The starting design was a 69-residue helical minibinder that lay against bacterial adenylate kinase mainly through its third helix.

Target sequence: MRIVLLGAPGSGKGTQAKNLITHYGIPQISTGDALRAAVKGGTELGKKAKAAMEAGQLVANEIVIGIVEERLGEADARKGFILDGFPRNAAQADVLEGMLQRLGQPAIDKAIHLHVPDEEIVRRLLERAKIEGRVDDTEPVIRKRIEVYNAETKPLLDYYAAQGKLVTLEGVGDVDAIFASILKVLS

Starting binder: QELTPAERRRELIRRKIRQAYNKYIEGFTYETLLAFMIKNGVLDPKSPNYKDDLVEIKLEWVLFQDSLQ

Structure prediction before any mutation:
Amino acid sequence: MRIVLLGAPGSGKGTQAKNLITHYGIPQISTGDALRAAVKGGTELGKKAKAAMEAGQLVANEIVIGIVEERLGEADARKGFILDGFPRNAAQADVLEGMLQRLGQPAIDKAIHLHVPDEEIVRRLLERAKIEGRVDDTEPVIRKRIEVYNAETKPLLDYYAAQGKLVTLEGVGDVDAIFASILKVLS
Amino acid sequence: QELTPAERRRELIRRKIRQAYNKYIEGFTYETLLAFMIKNGVLDPKSPNYKDDLVEIKLEWVLFQDSLQ
Repeated sequence: MRIVLLGAPGSGKGTQAKNLITHYGIPQISTGDALRAAVKGGTELGKKAKAAMEAGQLVANEIVIGIVEERLGEADARKGFILDGFPRNAAQADVLEGMLQRLGQPAIDKAIHLHVPDEEIVRRLLERAKIEGRVDDTEPVIRKRIEVYNAETKPLLDYYAAQGKLVTLEGVGDVDAIFASILKVLS
Repeated sequence: QELTPAERRRELIRRKIRQAYNKYIEGFTYETLLAFMIKNGVLDPKSPNYKDDLVEIKLEWVLFQDSLQ
């Protein structure tokens, strides 16, 4: 099972990713985690990335792409994976498709989009900010973040919809009920 | 157990990334983040830790970007 998981901050995406990891026994993969592991592990690409970082330079896209591709080719990821935070746009979705082709792996099975109405996201993020003491997470800041997310995510949703791989599910309600709806779509 | 110096440093970096994001929103780039870090004394080009700090800031910045999707 190869899944792209999509949802605004506060959509409950992270909770459902953990549920999917446990249920399928597949890894969650992100660009940042793959990059940190390559740097700490001292791979050839990790060494190049570290050198660029130490010089205050951007890590070349080819190096980052190669690091993610190496992570996707690891034994635990060859059985399937959950992508969260990557791809973030249609161009990155094309890059991902090329990675899987080069690795001889199946294409993405589904892009699962957890939809939560903007006002519910605002409510959830304000509550989180209060609980976690995030004094900088004010309502105007949160609303602007949601606006940016929606505008940037639309083309990615269209990309997967055009492939017949997008499934939009309601992310409001009981965590276990939402997870059951995800499993039904993946069955 | 109390946080190690490295763990305290990482938490400071995470907090400053979020502050820069809230300040710049649409102008939030790796370059504007580094300028913000220098201005706020988090990153110091004269520090013996400068290279290690640059690596950690970049890694935390990428993780932050992942969390935004």

Along that helix, binder Val55, Leu59 and Val62 covered a surface running from target Met53 past Leu35 to Gly32. Binder Glu56 and Glu60 formed salt bridges with target Arg36, as binder Asp66 did with target Arg88. The first helix and the following loop met a separate patch, from target Asp136 to Arg145. All structures and binding changes described here came from computational prediction rather than measurement. Each candidate was built on, and compared with, the best design so far, called the incumbent.

## Candidate 1: R9Q

Binder Arg9, in the first helix, had no steady contact with the target. For R9Q, the model predicted improved binding, and the candidate became the incumbent. Gln9 made no steady contact either. The substitution removed a positive charge from an arginine-rich stretch, but the contacts did not explain the gain.

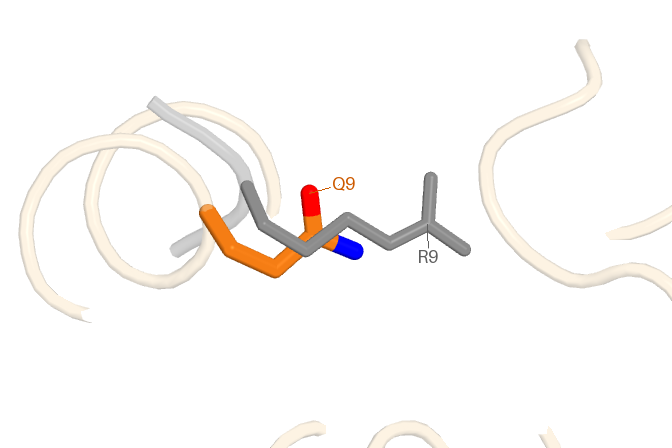
R9Q, with the old side chain in gray and the new in orange; target residues, blue in the close-ups, are too distant to appear here. In every panel, a dashed line is a polar contact in that particular model; the discussion ignores those that don't recur across predictions.

## Candidate 2: R10K

Binder Arg10, in the first helix, lay near the similarly charged target Arg36. In the R10K variant, predicted binding was about as strong as in the incumbent, which was retained. Lys10 kept a positive charge beside Arg36, so any repulsion presumably persisted.

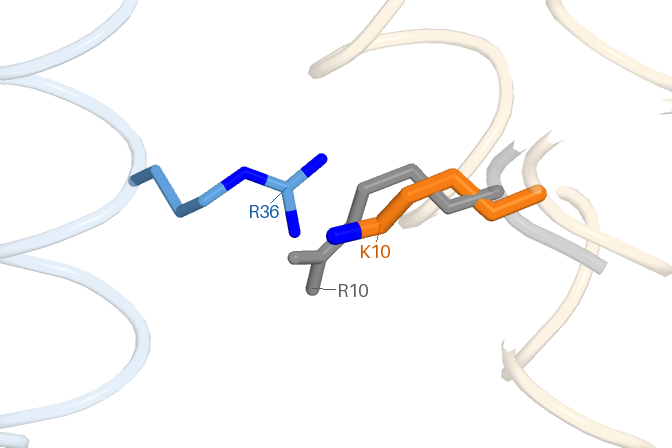
R10K beside target Arg36.

## Candidate 3: L59F

Binder Leu59, in the third helix, nestled against target Leu35, Arg36 and Met53. Swapping in phenylalanine gave a weaker predicted binder, and leucine stayed. The ring kept those partners and reached target Val39, but contacts elsewhere on the helix disappeared: binder Val55 with target Glu54, Leu63 with target Asp33, and the hydrogen bond from Asp66 to target Ser30. The extra bulk may have shifted the helix in its seat.

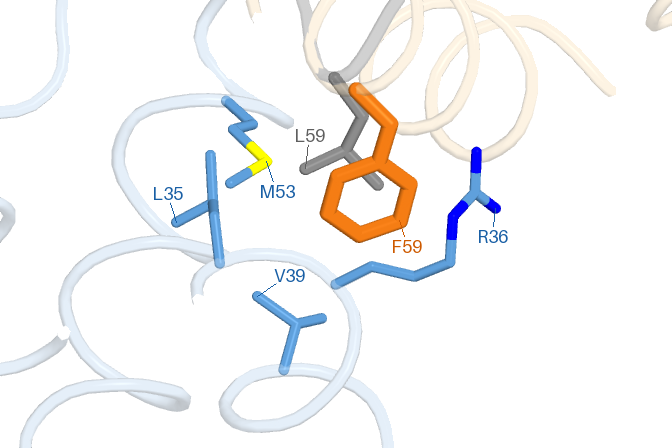
L59F among target Leu35, Arg36, Val39 and Met53.

## Candidate 4: Q19N

Binder Gln19, in the first helix, only grazed target Asp136. Q19N registered as a predicted regression from the incumbent and was dropped. The shorter amide still grazed Asp136. Far away, binder Gln69 lost a backbone hydrogen bond with target Gly7 and gained contact with target Gly85, but nothing local accounted for the result.

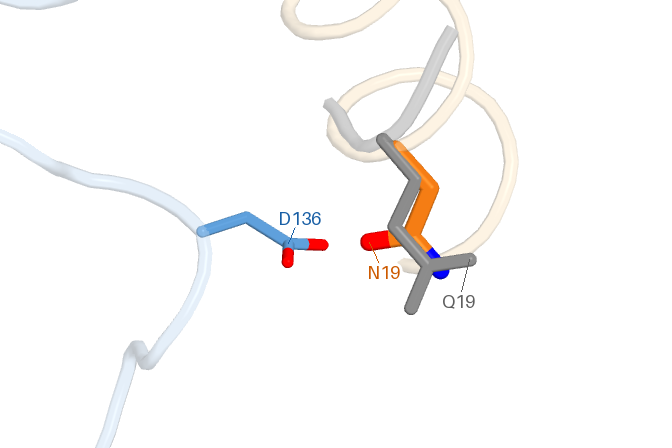
Q19N beside target Asp136.

## Candidate 5: E56D

Binder Glu56, in the third helix, formed a salt bridge with target Arg36. With E56D, binding was expected to decrease relative to the incumbent, so glutamate remained. Asp56 had no steady target contact, and binder Arg14 replaced Arg10 as a like charge near target Arg36. Aspartate carries the same charge on a side chain one methylene shorter, which suggested that the salt bridge depended on reach.

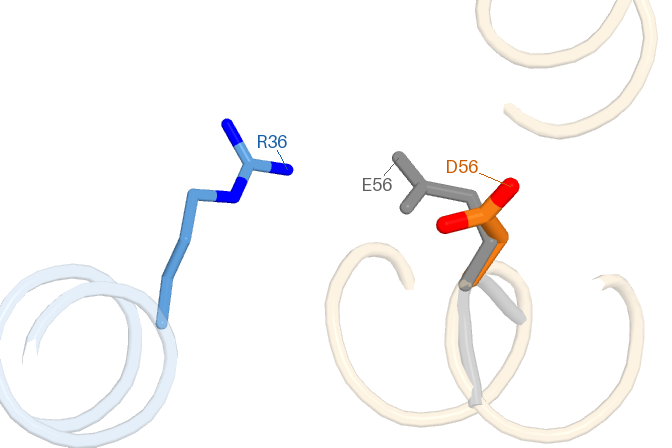
E56D with target Arg36.

## Candidate 6: Y30S

Binder Tyr30, in the second helix, rested on target Leu58. The model returned essentially unaltered binding for Y30S, and the incumbent stood. Ser30 scarcely reached Leu58, while binder Lys58 gained contact with target Gly56. Either the ring contributed little or the new contact offset its loss.

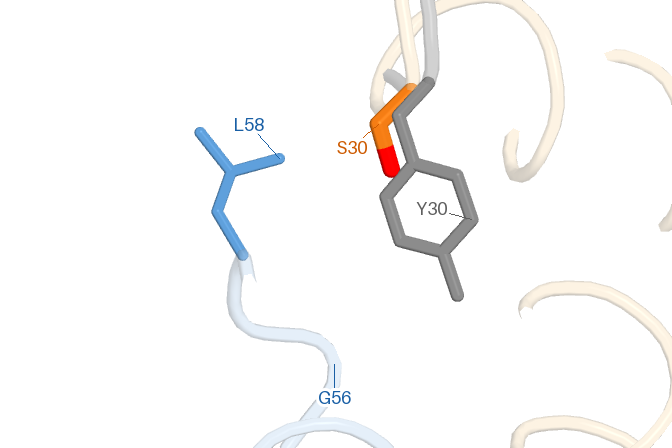
Y30S with target Gly56 and Leu58.

## Candidate 7: V55A

Binder Val55, in the third helix, sat against target Met53 and Glu54. In the V55A variant, predicted binding was far weaker than in the incumbent, and valine was kept. The model could not place the binder with confidence, so no new contacts could be read. Valine's branched side chain plausibly supplied a close fit that alanine's methyl group could not reproduce.

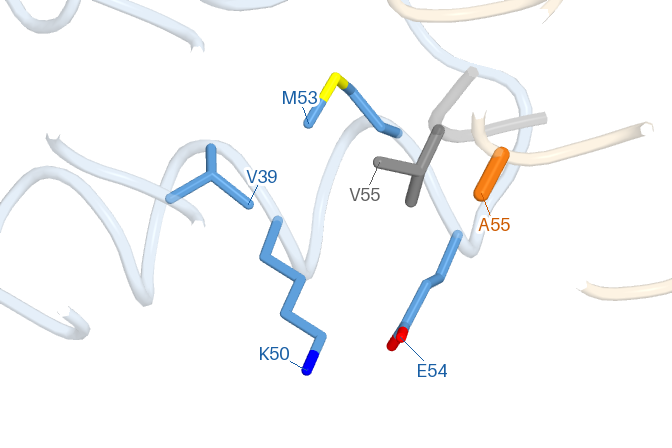
V55A with target Val39, Lys50, Met53 and Glu54.

## Candidate 8: L63E

Binder Leu63, in the third helix, lay over target Gly32 and Asp33. Swapping in glutamate produced a stronger predicted binder, and R9Q/L63E became the incumbent. Glu63 preserved the Gly32 contact and added a salt bridge to target Arg36, which apparently outweighed its proximity to the negative Asp33. Elsewhere, binder Asn22 gained a hydrogen bond to the backbone of target Asp136, and binder Gln69 lost its backbone bond with target Gly7.

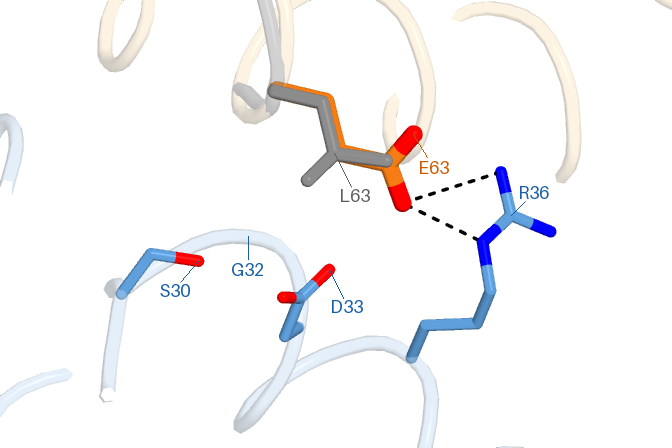
L63E among target Ser30, Gly32, Asp33 and Arg36.

## Candidate 9: Q65L

Binder Gln65, in the third helix, made only glancing contact with target Arg88. Q65L amounted to no clear change in computed binding and was not adopted. Leu65 was just as peripheral, which probably explained the tolerance, although binder Asp66 lost hydrogen bonds to target Ser30 and the backbone of target Thr31.

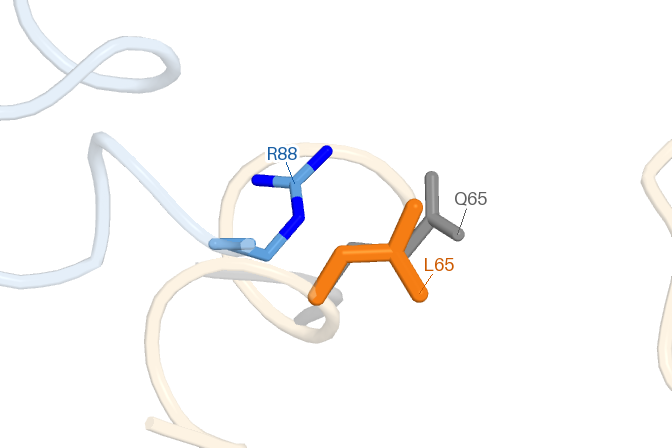
Q65L beside target Arg88.

## Candidate 10: V55W

This substitution put tryptophan in place of binder Val55, against target Met53 and Glu54. With V55W, binding was expected to fall far below that of the incumbent, which stayed in place. No reliable arrangement of the complex emerged. The indole was probably too large to fit, and together with the alanine result this suggested a site with a narrow tolerance for size.

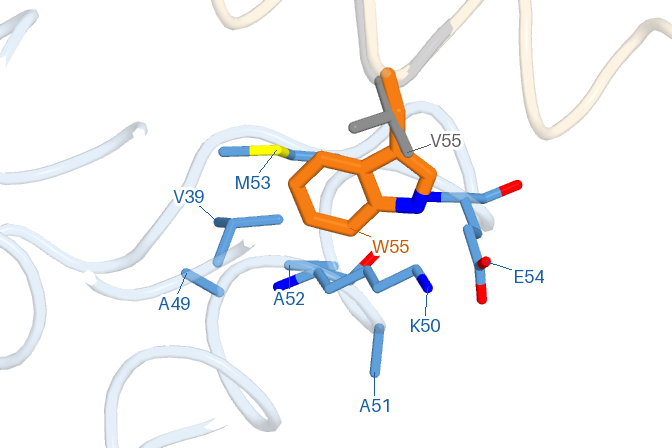
V55W laid onto the incumbent's pose, with target Val39 and Ala49 through Glu54.

## Candidate 11: K58N

Binder Lys58, in the third helix, leaned on target Met53. The model predicted improved binding for K58N, making R9Q/K58N/L63E the incumbent. Asn58 held the Met53 contact and formed a hydrogen bond to the backbone of target Gln57. Around it, binder Tyr30, Leu34 and Trp61 gained contacts with target Gln57, Gly56 and Leu58, respectively. Loops often leave backbone groups free for a short amide to bond with, and this one may have drawn the binder closer.

Binder Asp52 also ceased to lie near the like charge of target Glu54. Against these gains, binder Val55 lost touch with that glutamate, and binder Asp66 lost its hydrogen bond to target Ser30.

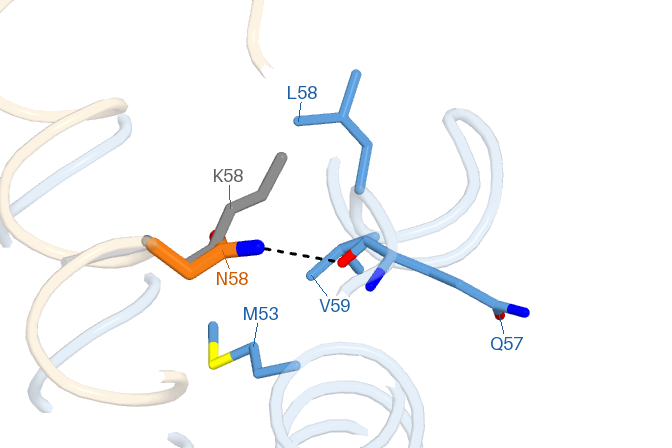
K58N with target Met53, Gln57, Leu58 and Val59.

## Candidate 12: Y30L

Binder Tyr30 now touched both Gln57 and Leu58 of the target. In the Y30L variant, modelled binding was about as strong as in the incumbent, and tyrosine stayed. Leu30 kept both contacts, and binder Val55 regained target Glu54. As with serine, the result implied that this position did not require an aromatic ring.

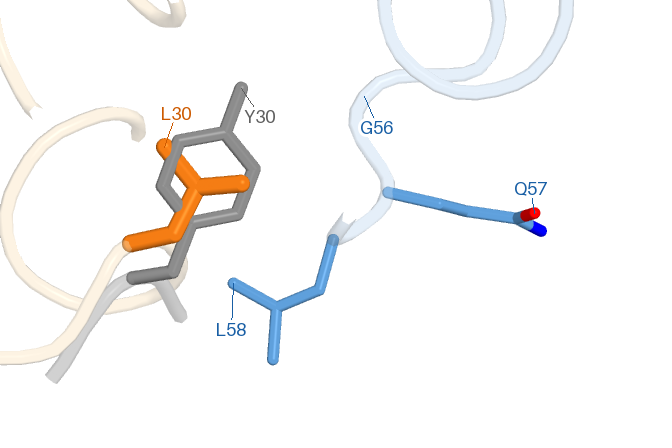
Y30L with target Gly56, Gln57 and Leu58.

## Candidate 13: W61F

Binder Trp61, in the third helix, lay against target Leu58. Swapping in phenylalanine left an about equally good predicted binder, and the incumbent was unchanged. Phe61 still met Leu58, so the smaller ring seemed to offer enough nonpolar surface.

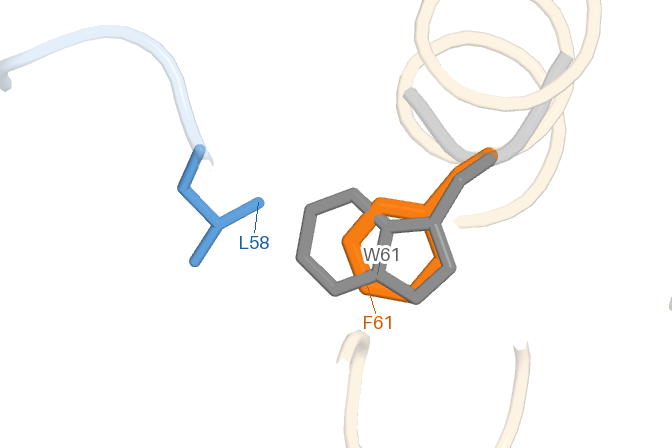
W61F beside target Leu58.

## Candidate 14: V62T

Binder Val62, in the third helix, covered target Thr31, Gly32 and Leu35. V62T registered no appreciable change in predicted binding and was not carried forward. Thr62 touched the same residues. Threonine shares valine's branched shape with a hydroxyl in place of a methyl, so shape may have mattered more here than strict hydrophobicity.

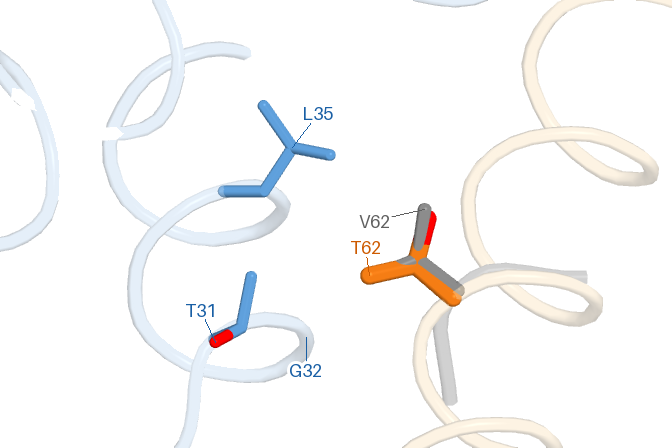
V62T with target Thr31, Gly32 and Leu35.

## Candidate 15: Q65L

Leucine again replaced binder Gln65, which still only brushed target Arg88, this time in a design carrying Asn58. Binding was expected to stay about level with the incumbent, and glutamine remained. Leu65 made the same marginal contact and nothing changed elsewhere, consistent with a position at the rim of the interface.

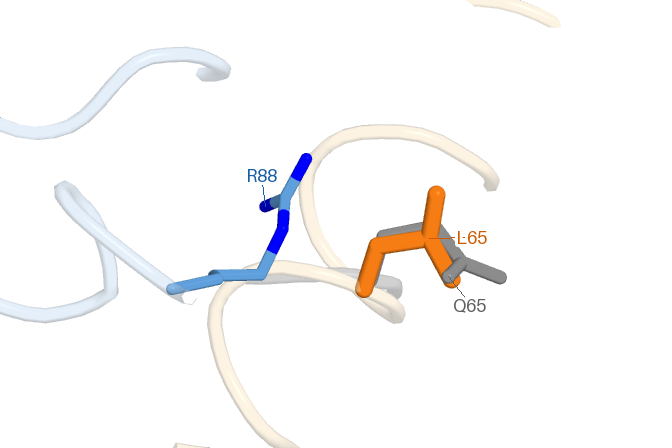
Q65L with target Arg88.

## The final design and what the target favors

The best design was R9Q/K58N/L63E, with a confidently modelled interface and far better predicted binding than the starting design.

Final binder: QELTPAERQRELIRRKIRQAYNKYIEGFTYETLLAFMIKNGVLDPKSPNYKDDLVEINLEWVEFQDSLQ

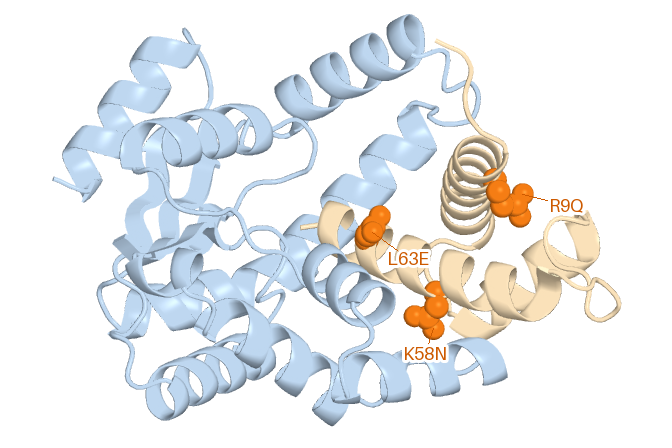
The final complex, with the target in pale blue, the binder in pale orange and the side chains changed by R9Q/K58N/L63E as orange spheres.

The predictions favored a third helix with medium-sized aliphatic side chains facing target Met53 and Leu35: valine at binder position 55 and leucine at 59, followed by valine or threonine at 62. Around this core they favored polar groups of suitable length. Binder glutamates at 56, 60 and 63 paired with target Arg36, and binder Asn58 bonded to the backbone of the target's Gln57 loop. Binder Asp66 held target Arg88, while binder Tyr21, Asn22, Ile25 and Glu26 engaged the patch from target Asp136 to Arg145, although these binder residues, like Glu60, were never varied.

Binder positions 10, 30, 61 and 65 tolerated the substitutions tried, and glutamine was preferred at 9 and 19 for reasons the contacts did not reveal. The predictions argued against shortening binder Glu56 or Gln19, against enlarging Leu59 to phenylalanine and, most strongly, against making Val55 either smaller or much larger.